# Substitutions at the interface between a nanobody and a NifU domain protein

The starting design was a 113-residue nanobody (VHH) that sat against two helical stretches and an adjoining loop of its target, the NIF system FeS cluster assembly NifU C-terminal domain-containing protein from unclassified Flavobacteriales. All structures and effects described here were predicted by modelling, and none was tested in the laboratory.

Target sequence: MNDSQLLNRINQGLDEVRPYLAKDGGDVTLIKITSDYVVHVRFEGACKTCDVNQMTLKLGIQESVQKFAPEIKSVETIN

Starting design: DVQLQASGGGSVQAGGSLRLSCVASQNITNFALLGWYRQVPGSQRERVALIFFGVIDYAGSVEGRFTISRDNAKNSIYLQMNNLKPEDSAVYYCRAKGSDSYWGQGTQVTVSS

Here is the predicted structure of the unmutated complex.
Amino acid sequence: MNDSQLLNRINQGLDEVRPYLAKDGGDVTLIKITSDYVVHVRFEGACKTCDVNQMTLKLGIQESVQKFAPEIKSVETIN
Amino acid sequence: DVQLQASGGGSVQAGGSLRLSCVASQNITNFALLGWYRQVPGSQRERVALIFFGVIDYAGSVEGRFTISRDNAKNSIYLQMNNLKPEDSAVYYCRAKGSDSYWGQGTQVTVSS
Repeated sequence: MNDSQLLNRINQGLDEVRPYLAKDGGDVTLIKITSDYVVHVRFEGACKTCDVNQMTLKLGIQESVQKFAPEIKSVETIN
Repeated sequence: DVQLQASGGGSVQAGGSLRLSCVASQNITNFALLGWYRQVPGSQRERVALIFFGVIDYAGSVEGRFTISRDNAKNSIYLQMNNLKPEDSAVYYCRAKGSDSYWGQGTQVTVSS
């Protein structure tokens, strides 16, 4: 698989989430993709009006990324 | 510019069931978050059940009794409420959130003991 194509599909999934975060001044940054297909992201800013808990937020991002890049095993957050 | 129409509320005895419906004027796949909240007078609106990109999140007080679902073809979200208790009495509001947040007008649920 072409690494740039995988990166593009991962970013498509992250871009689906970004409008939800941006209203509150938040964002999500792709930090790395491991060789075993784990995507690591960092949340930027604070989701002060975010109604979902941290686990639900992470899992929702994971579902969105996997919609475009089904080979991704999980999305994990980094402080 | 997004309209949400909530319906299905009413009066039931404790232990009863109700099903709430909310119809959106736009495609509900446009929204990151869909859900139901409730409010009693004098209190803040509280989370009941949410769908966030397909991940479902319930308040602990309703888990096992309430089920949220969606029908994308009908632009609708639903809340099946079983084993209702008097403390479930409230105005129930549906919500759709992407960058902006939209709320339905509310539907009253009253559970008598």

Numbering is sequential along each chain and follows no antibody scheme. Residues belong to the binder unless assigned to the target.

CDR2 laid Phe52, Phe53 and Val55 against the target helix spanning Thr56 to Gly60, with Asp57 alongside. Ala32 of CDR1 and Lys97 of CDR3 met target Tyr20. The framework residues Tyr37 and Leu50 contacted target Asp51, which also formed a salt bridge with Arg95, while Asp100 paired with target Lys23. Each mutant was made from, and compared with, the best design so far, termed the incumbent.

## 1. p.Ala32Ile

Isoleucine replaced Ala32, whose methyl group rested on target Tyr20. Computed binding fell sharply. The mutant could not be placed reliably, perhaps because a branched side chain needed more room than the site offered.

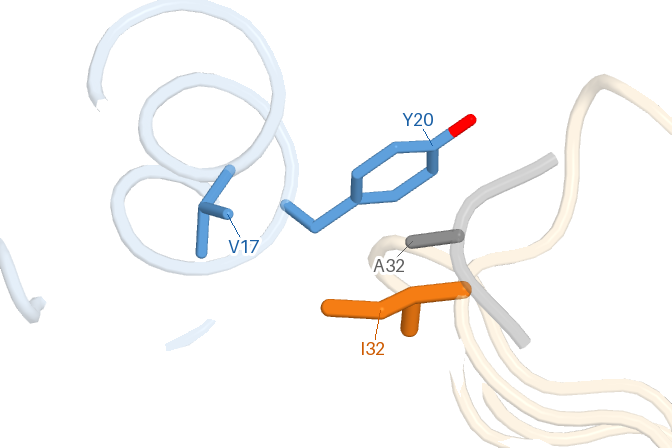
The p.Ala32Ile substitution beside target Val17 and Tyr20, with the old side chain gray, the new one orange and target residues blue. Dashes in these pictures mark polar contacts in a single prediction; some don't hold up in repeat predictions, and the text doesn't count them.

## 2. p.Ala32Leu

The same alanine against target Tyr20 became leucine. This was predicted to be harmful, though less so than isoleucine. No dependable pose emerged, but branching farther from the backbone may have made the extra bulk less disruptive.

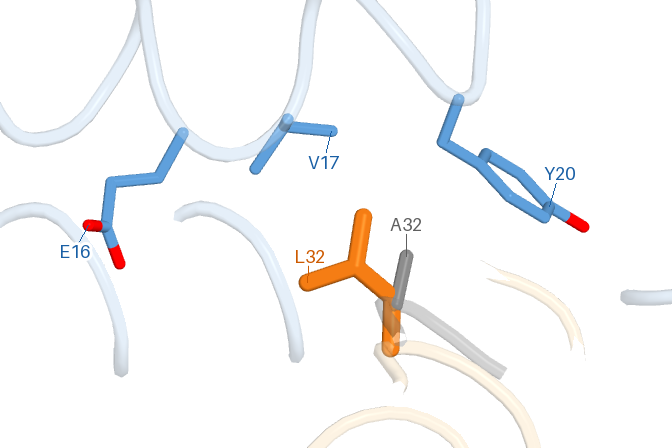
The p.Ala32Leu substitution with target Glu16, Val17 and Tyr20.

## 3. p.Phe52Tyr

A hydroxyl was added to Phe52, which lay against target Tyr20, Val52, Thr56, Leu57 and Gly60. The substitution was predicted to be very harmful. The binding mode became uncertain; a plausible cause was burial of a polar group in a largely nonpolar pocket.

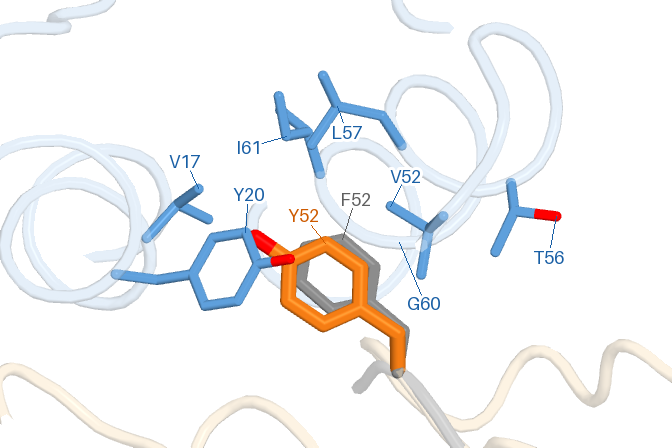
The p.Phe52Tyr mutant laid onto the incumbent's pose, with target Val17, Tyr20, Val52, Thr56, Leu57, Gly60 and Ile61.

## 4. p.Lys97Arg

Lys97, which leaned on target Tyr20 and hydrogen-bonded to its backbone, was exchanged for arginine. Computed binding hardly moved, and the incumbent stayed. Arginine kept both interactions, touched target Lys23 and formed salt bridges with target Asp24 and Asp51. These added contacts brought no evident benefit, possibly because desolvating the charges offset their attraction.

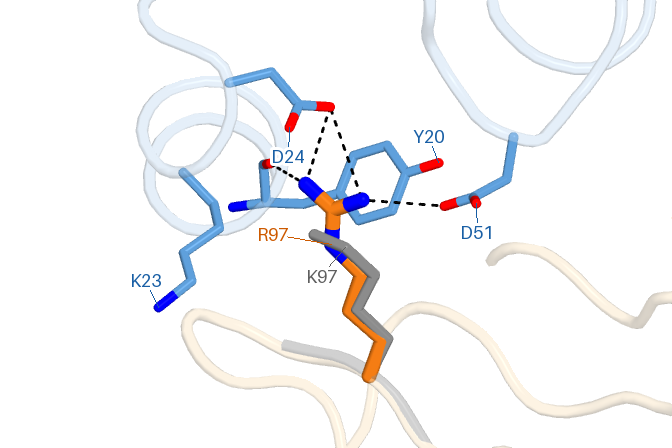
The p.Lys97Arg substitution among target Tyr20, Lys23, Asp24 and Asp51.

## 5. p.Val55Ile

Val55, in contact with target Thr56 and Leu59, was lengthened to isoleucine. The change was predicted to be harmless but offered no gain and was not kept. Isoleucine also reached target Glu63, a charged residue that probably offered little to an extra methyl group.

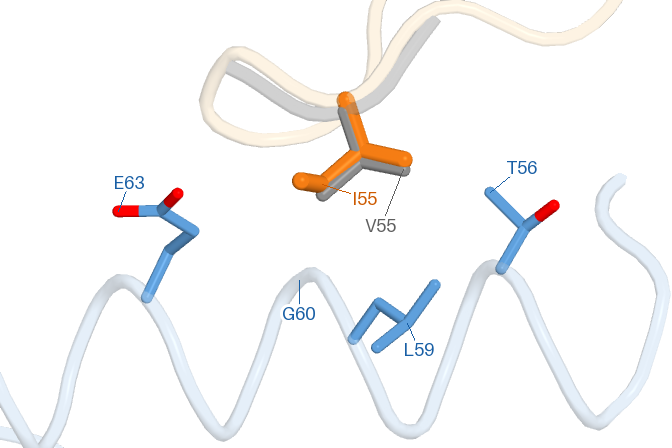
The p.Val55Ile substitution with target Thr56, Leu59, Gly60 and Glu63.

## 6. p.Phe52Trp

Tryptophan took the place of Phe52 between target Tyr20 and the helix bearing target Leu57. Computed binding went down. Without a trustworthy pose the cause remained open, although the indole may have been too large for the pocket.

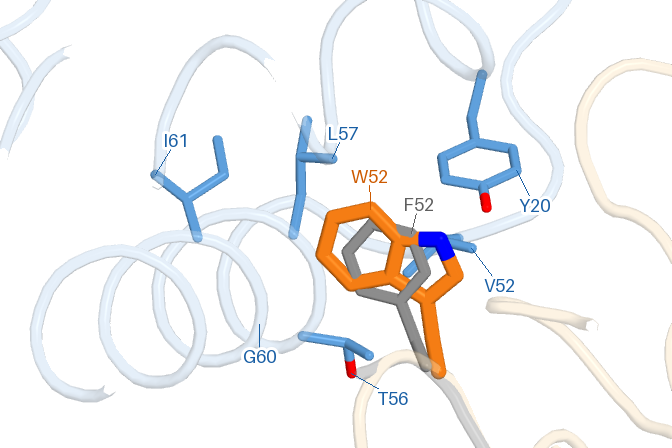
The p.Phe52Trp substitution with target Tyr20, Val52, Thr56, Leu57, Gly60 and Ile61.

## 7. p.Lys97Gly

Glycine removed the Lys97 side chain that had engaged target Tyr20. The prediction was for weaker binding, and the complex was poorly defined. Since arginine had been tolerated, a long, basic side chain seemed useful here, though glycine might also have loosened CDR3.

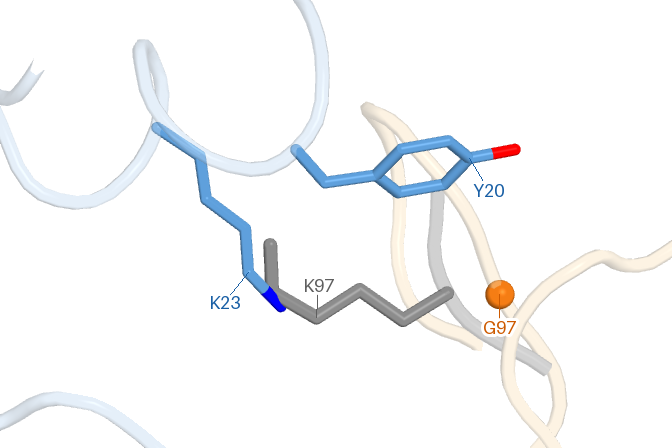
The p.Lys97Gly substitution near target Tyr20 and Lys23.

## 8. p.Leu50Val

Leu50, which abutted target Asp51, was shortened to valine. The predicted effect was neutral, leaving the incumbent in place. Valine only grazed target Val52, while Val55 gained contact with target Glu63, suggesting that leucine's full reach was dispensable.

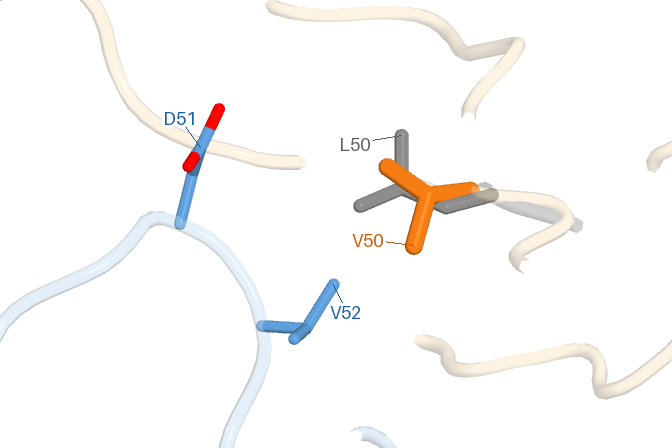
The p.Leu50Val substitution beside target Asp51 and Val52.

## 9. p.Phe53Tyr

Tyrosine replaced Phe53, whose ring covered target Val17 and Gly60. This was predicted to be harmful. No reliable arrangement was found; the hydroxyl may have been too polar, or the side chain too long, for this patch.

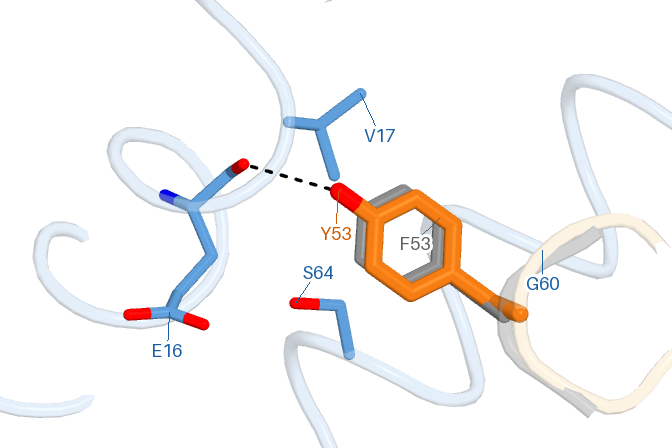
The p.Phe53Tyr substitution with target Glu16, Val17, Gly60 and Ser64.

## 10. p.Leu50Gly

Leu50, next to target Asp51, was reduced to glycine. Computed binding dropped steeply, and the nanobody's placement was uncertain. Given the tolerance of valine, some hydrophobic bulk was probably needed to fill the interface or support the strand leading into CDR2.

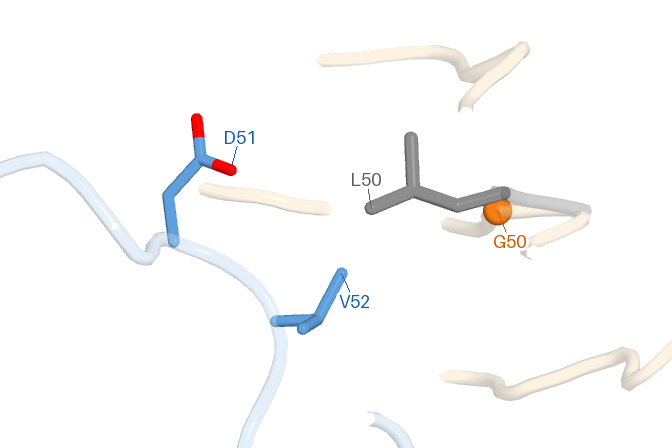
The p.Leu50Gly substitution beside target Asp51 and Val52.

## 11. p.Phe53His and p.Lys97Tyr

Histidine replaced Phe53 over target Val17 and Gly60, and tyrosine replaced Lys97 at target Tyr20. Together they lowered computed binding. The mutant lacked a credible pose, and either added polarity at position 53 or lost charge at position 97 could have been responsible.

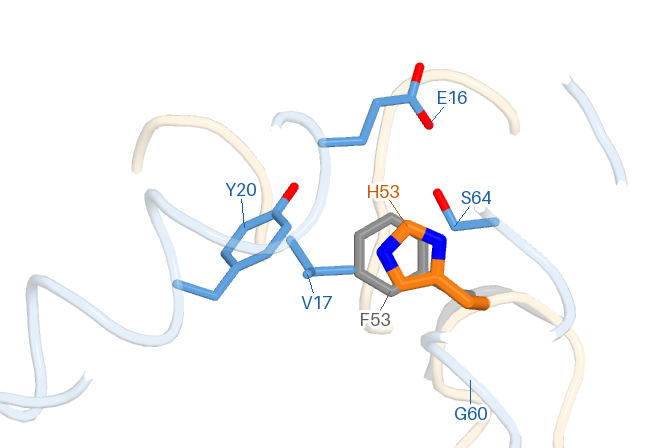
The p.Phe53His substitution with target Glu16, Val17, Tyr20, Gly60 and Ser64.

## 12. p.Asp57Glu

Asp57, which touched only target Thr56, was extended by a methylene group. The substitution was predicted to be very helpful, and this mutant became the incumbent.

Glu57 lay against target Val52, Asn53 and Thr56, hydrogen-bonding to the backbone of Asn53 and the side chains of Asn53 and Thr56. Elsewhere, Arg47 met target Asp51 and bonded to its backbone, and Phe53 reached target Ser64. As the charge was unchanged, the gain probably came from reach, with the carboxylate now arriving at donors too distant for aspartate.

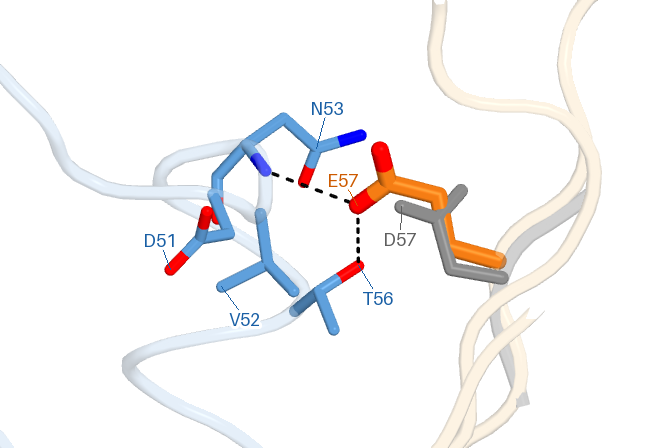
The p.Asp57Glu substitution with target Asp51, Val52, Asn53 and Thr56.

## 13. p.Glu57Leu and p.Ser99Tyr

Glu57, bonded to target Asn53 and Thr56, became leucine, while Ser99, on target Pro19, became tyrosine. Computed binding declined. Leu57 still touched target Val52 and Thr56 but made no hydrogen bonds, and Leu50 and Val55 lost some packing. Tyr99 spread across target Pro19, Ala22 and Lys23. Loss of the polar network was the likelier cause, although neither substitution was tested alone.

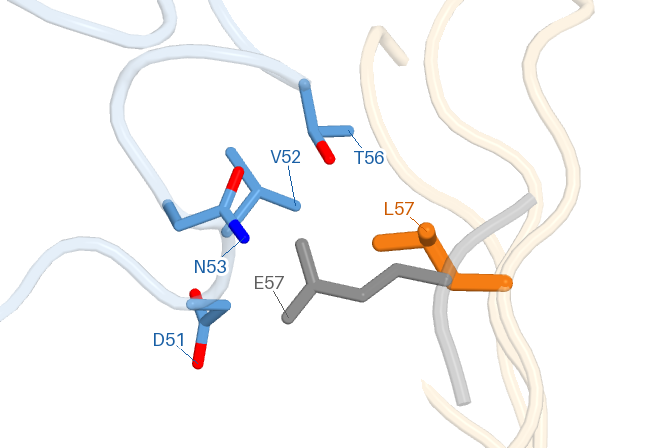
The p.Glu57Leu substitution with target Asp51, Val52, Asn53 and Thr56.

## 14. p.Leu50Ile and p.Phe52Leu

Isoleucine replaced Leu50, then touching target Asp51 and Val52, and leucine replaced Phe52 in its pocket between target Tyr20 and Gly60. The pair was predicted to be harmful. Ile50 retained only target Val52, Leu52 fell short of target Gly60, and Phe53, Val55 and Glu57 each lost some contact. An underfilled pocket may have unsettled CDR2, but a contribution from Ile50 could not be excluded.

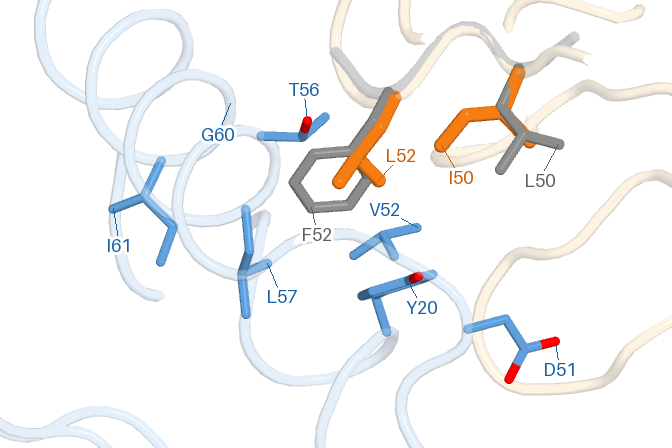
The p.Phe52Leu and p.Leu50Ile substitutions with target Tyr20, Asp51, Val52, Thr56, Leu57, Gly60 and Ile61.

## 15. p.Phe53Leu and p.Arg95Leu

Leucine was introduced both for Phe53, then contacting target Glu16, Val17, Gly60 and Ser64, and for Arg95, the salt-bridge partner of target Asp51. Computed binding went up, and both substitutions were carried forward.

Leu53 kept target Val17 and Gly60, and Phe52 now reached target Val17 too. Leu95 scarcely met target Asp51, but Lys97 took over the salt bridge, giving up its hydrogen bond to the backbone of target Tyr20. Closer hydrophobic packing or the exchange of charge partners might explain the gain; their effects were not separated.

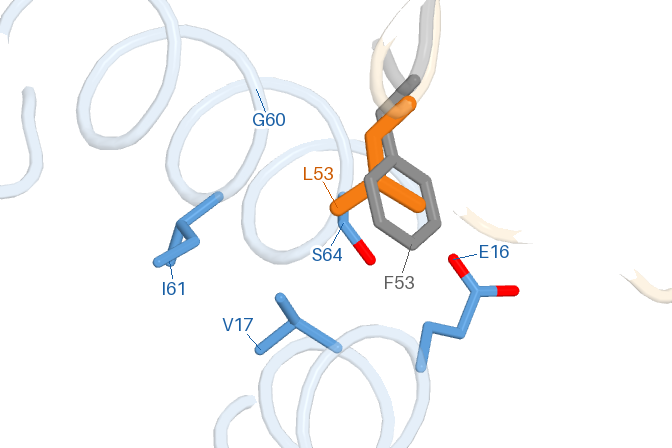
The p.Phe53Leu substitution with target Glu16, Val17, Gly60, Ile61 and Ser64.

## 16. p.Ser101Asp

Ser101 in CDR3, which only brushed target Lys23, became aspartate. This was predicted to be helpful and gave a new incumbent. Asp101 settled against target Lys23 in a salt bridge, and Gly98 gained a backbone hydrogen bond to that lysine. Packing against target Asp51 passed from Arg47 to Lys97. The complementary charge probably anchored CDR3 to this side of the site.

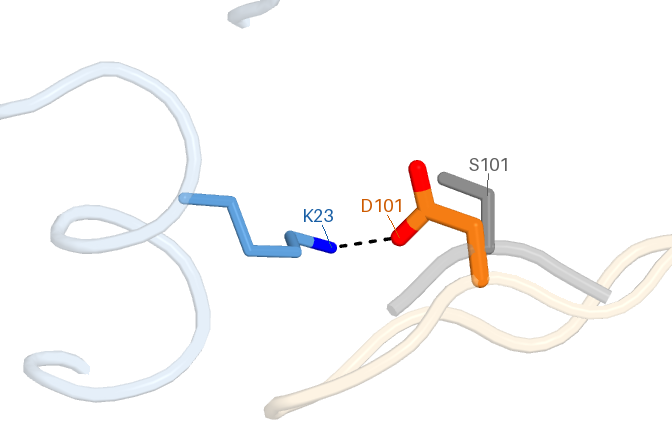
The p.Ser101Asp substitution beside target Lys23.

## 17. p.Gly98Trp and p.Asp100Phe

Tryptophan replaced Gly98, with its backbone hydrogen bond to target Lys23, and phenylalanine replaced Asp100, in marginal contact with the same lysine. Computed binding went down. Trp98 instead bonded to the backbone of target Glu16 and rested on target Pro19, Phe100 remained peripheral, and Arg47 regained packing against target Asp51. Losing glycine's flexibility or the negative charge near the lysine may have outweighed the new contacts.

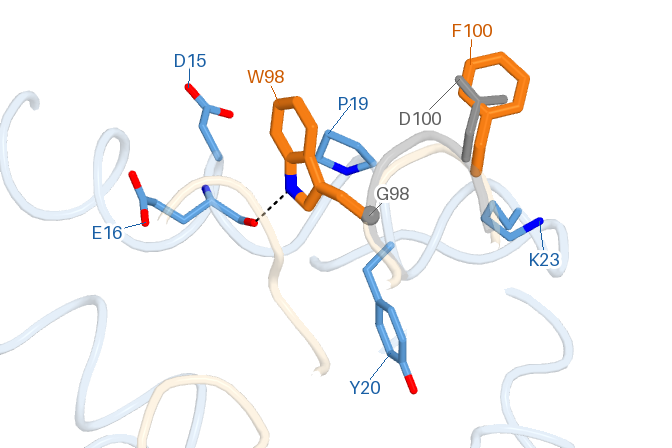
The p.Gly98Trp and p.Asp100Phe substitutions with target Asp15, Glu16, Pro19, Tyr20 and Lys23.

## 18. p.Ala32Asp and p.Asp101Asn

Ala32, on target Tyr20, became aspartate, and Asp101, paired with target Lys23, became asparagine. The combination was predicted to be harmful. Asp32 still met target Tyr20, but Asn101 made only a glancing contact with the lysine, and the Gly98 hydrogen bond disappeared. Both the lost salt bridge and a larger, charged group against the aromatic ring were plausible costs.

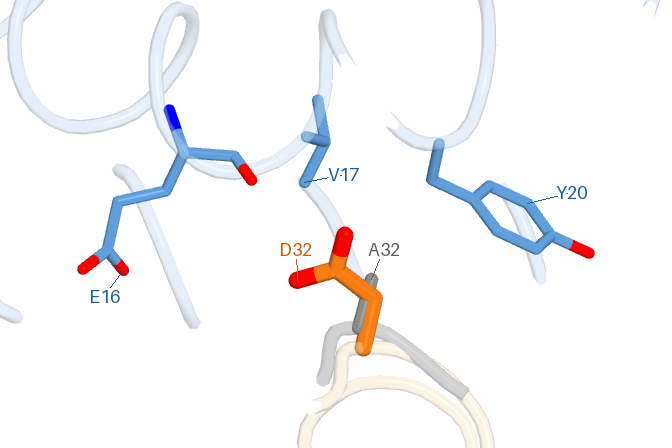
The p.Ala32Asp substitution with target Glu16, Val17 and Tyr20.

## 19. p.Asp101Phe

Asp101, salt-bridged to target Lys23, was changed on its own to phenylalanine. A large fall in computed binding followed. Phe101 still lay against the lysine, but the Gly98 hydrogen bond and the packing of Lys97 against target Asp51 were lost. New salt bridges from Asp100 to target Lys23 and from Lys97 to target Asp24 did not compensate, suggesting that the acid's exact position mattered.

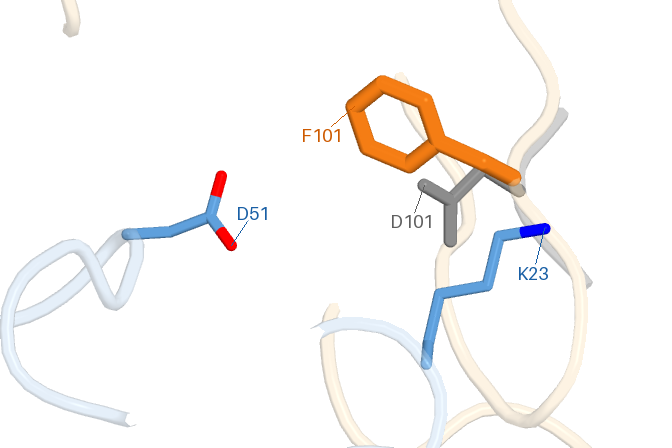
The p.Asp101Phe substitution with target Lys23 and Asp51.

## The final design and what the target favored

The best design overall was mutant 16, which carried p.Phe53Leu, p.Asp57Glu, p.Arg95Leu and p.Ser101Asp. Its computed binding was far better than that of the starting design, and its interface was modelled with confidence.

Final design: DVQLQASGGGSVQAGGSLRLSCVASQNITNFALLGWYRQVPGSQRERVALIFLGVIEYAGSVEGRFTISRDNAKNSIYLQMNNLKPEDSAVYYCLAKGSDDYWGQGTQVTVSS

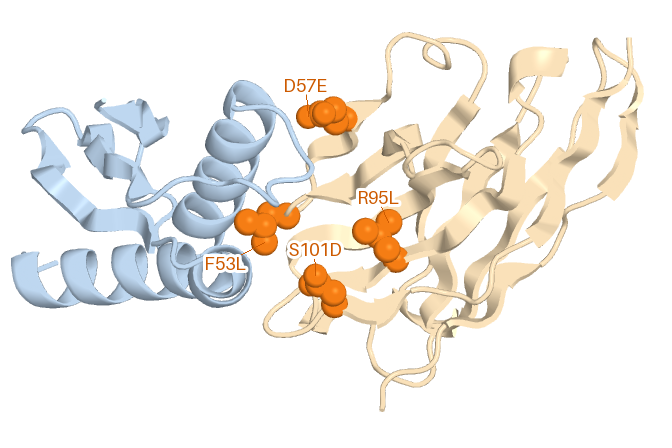
The whole final complex, with the target pale blue, the binder pale orange and side chains that differ from the start as orange spheres.

The predictions favored a closely fitted hydrophobic centre. Phenylalanine was preferred at position 52, between target Val17, Tyr20 and the helix bearing target Gly60. It was flanked by a nonpolar residue at 53, leucine in the best design, and by valine or isoleucine at 55. Position 32 was best left as alanine against target Tyr20, and position 50 accepted leucine or valine.

Around this centre, the predictions favored well-placed charges: above all glutamate at 57 for target Asn53 and Thr56, then aspartate at 101 for target Lys23, supported by the backbone of Gly98. A long, basic residue suited position 97, where lysine finally joined Tyr37 in holding target Asp51.

The changes to avoid, on these predictions, were added bulk at 32, a hydroxyl on the ring at 52 or 53, tryptophan at 52, glycine at 50 or 97, and loss of the acid at 101. Leucine at 52 or 57 and aromatic residues at 98 and 100 were also disfavored, though only in paired substitutions.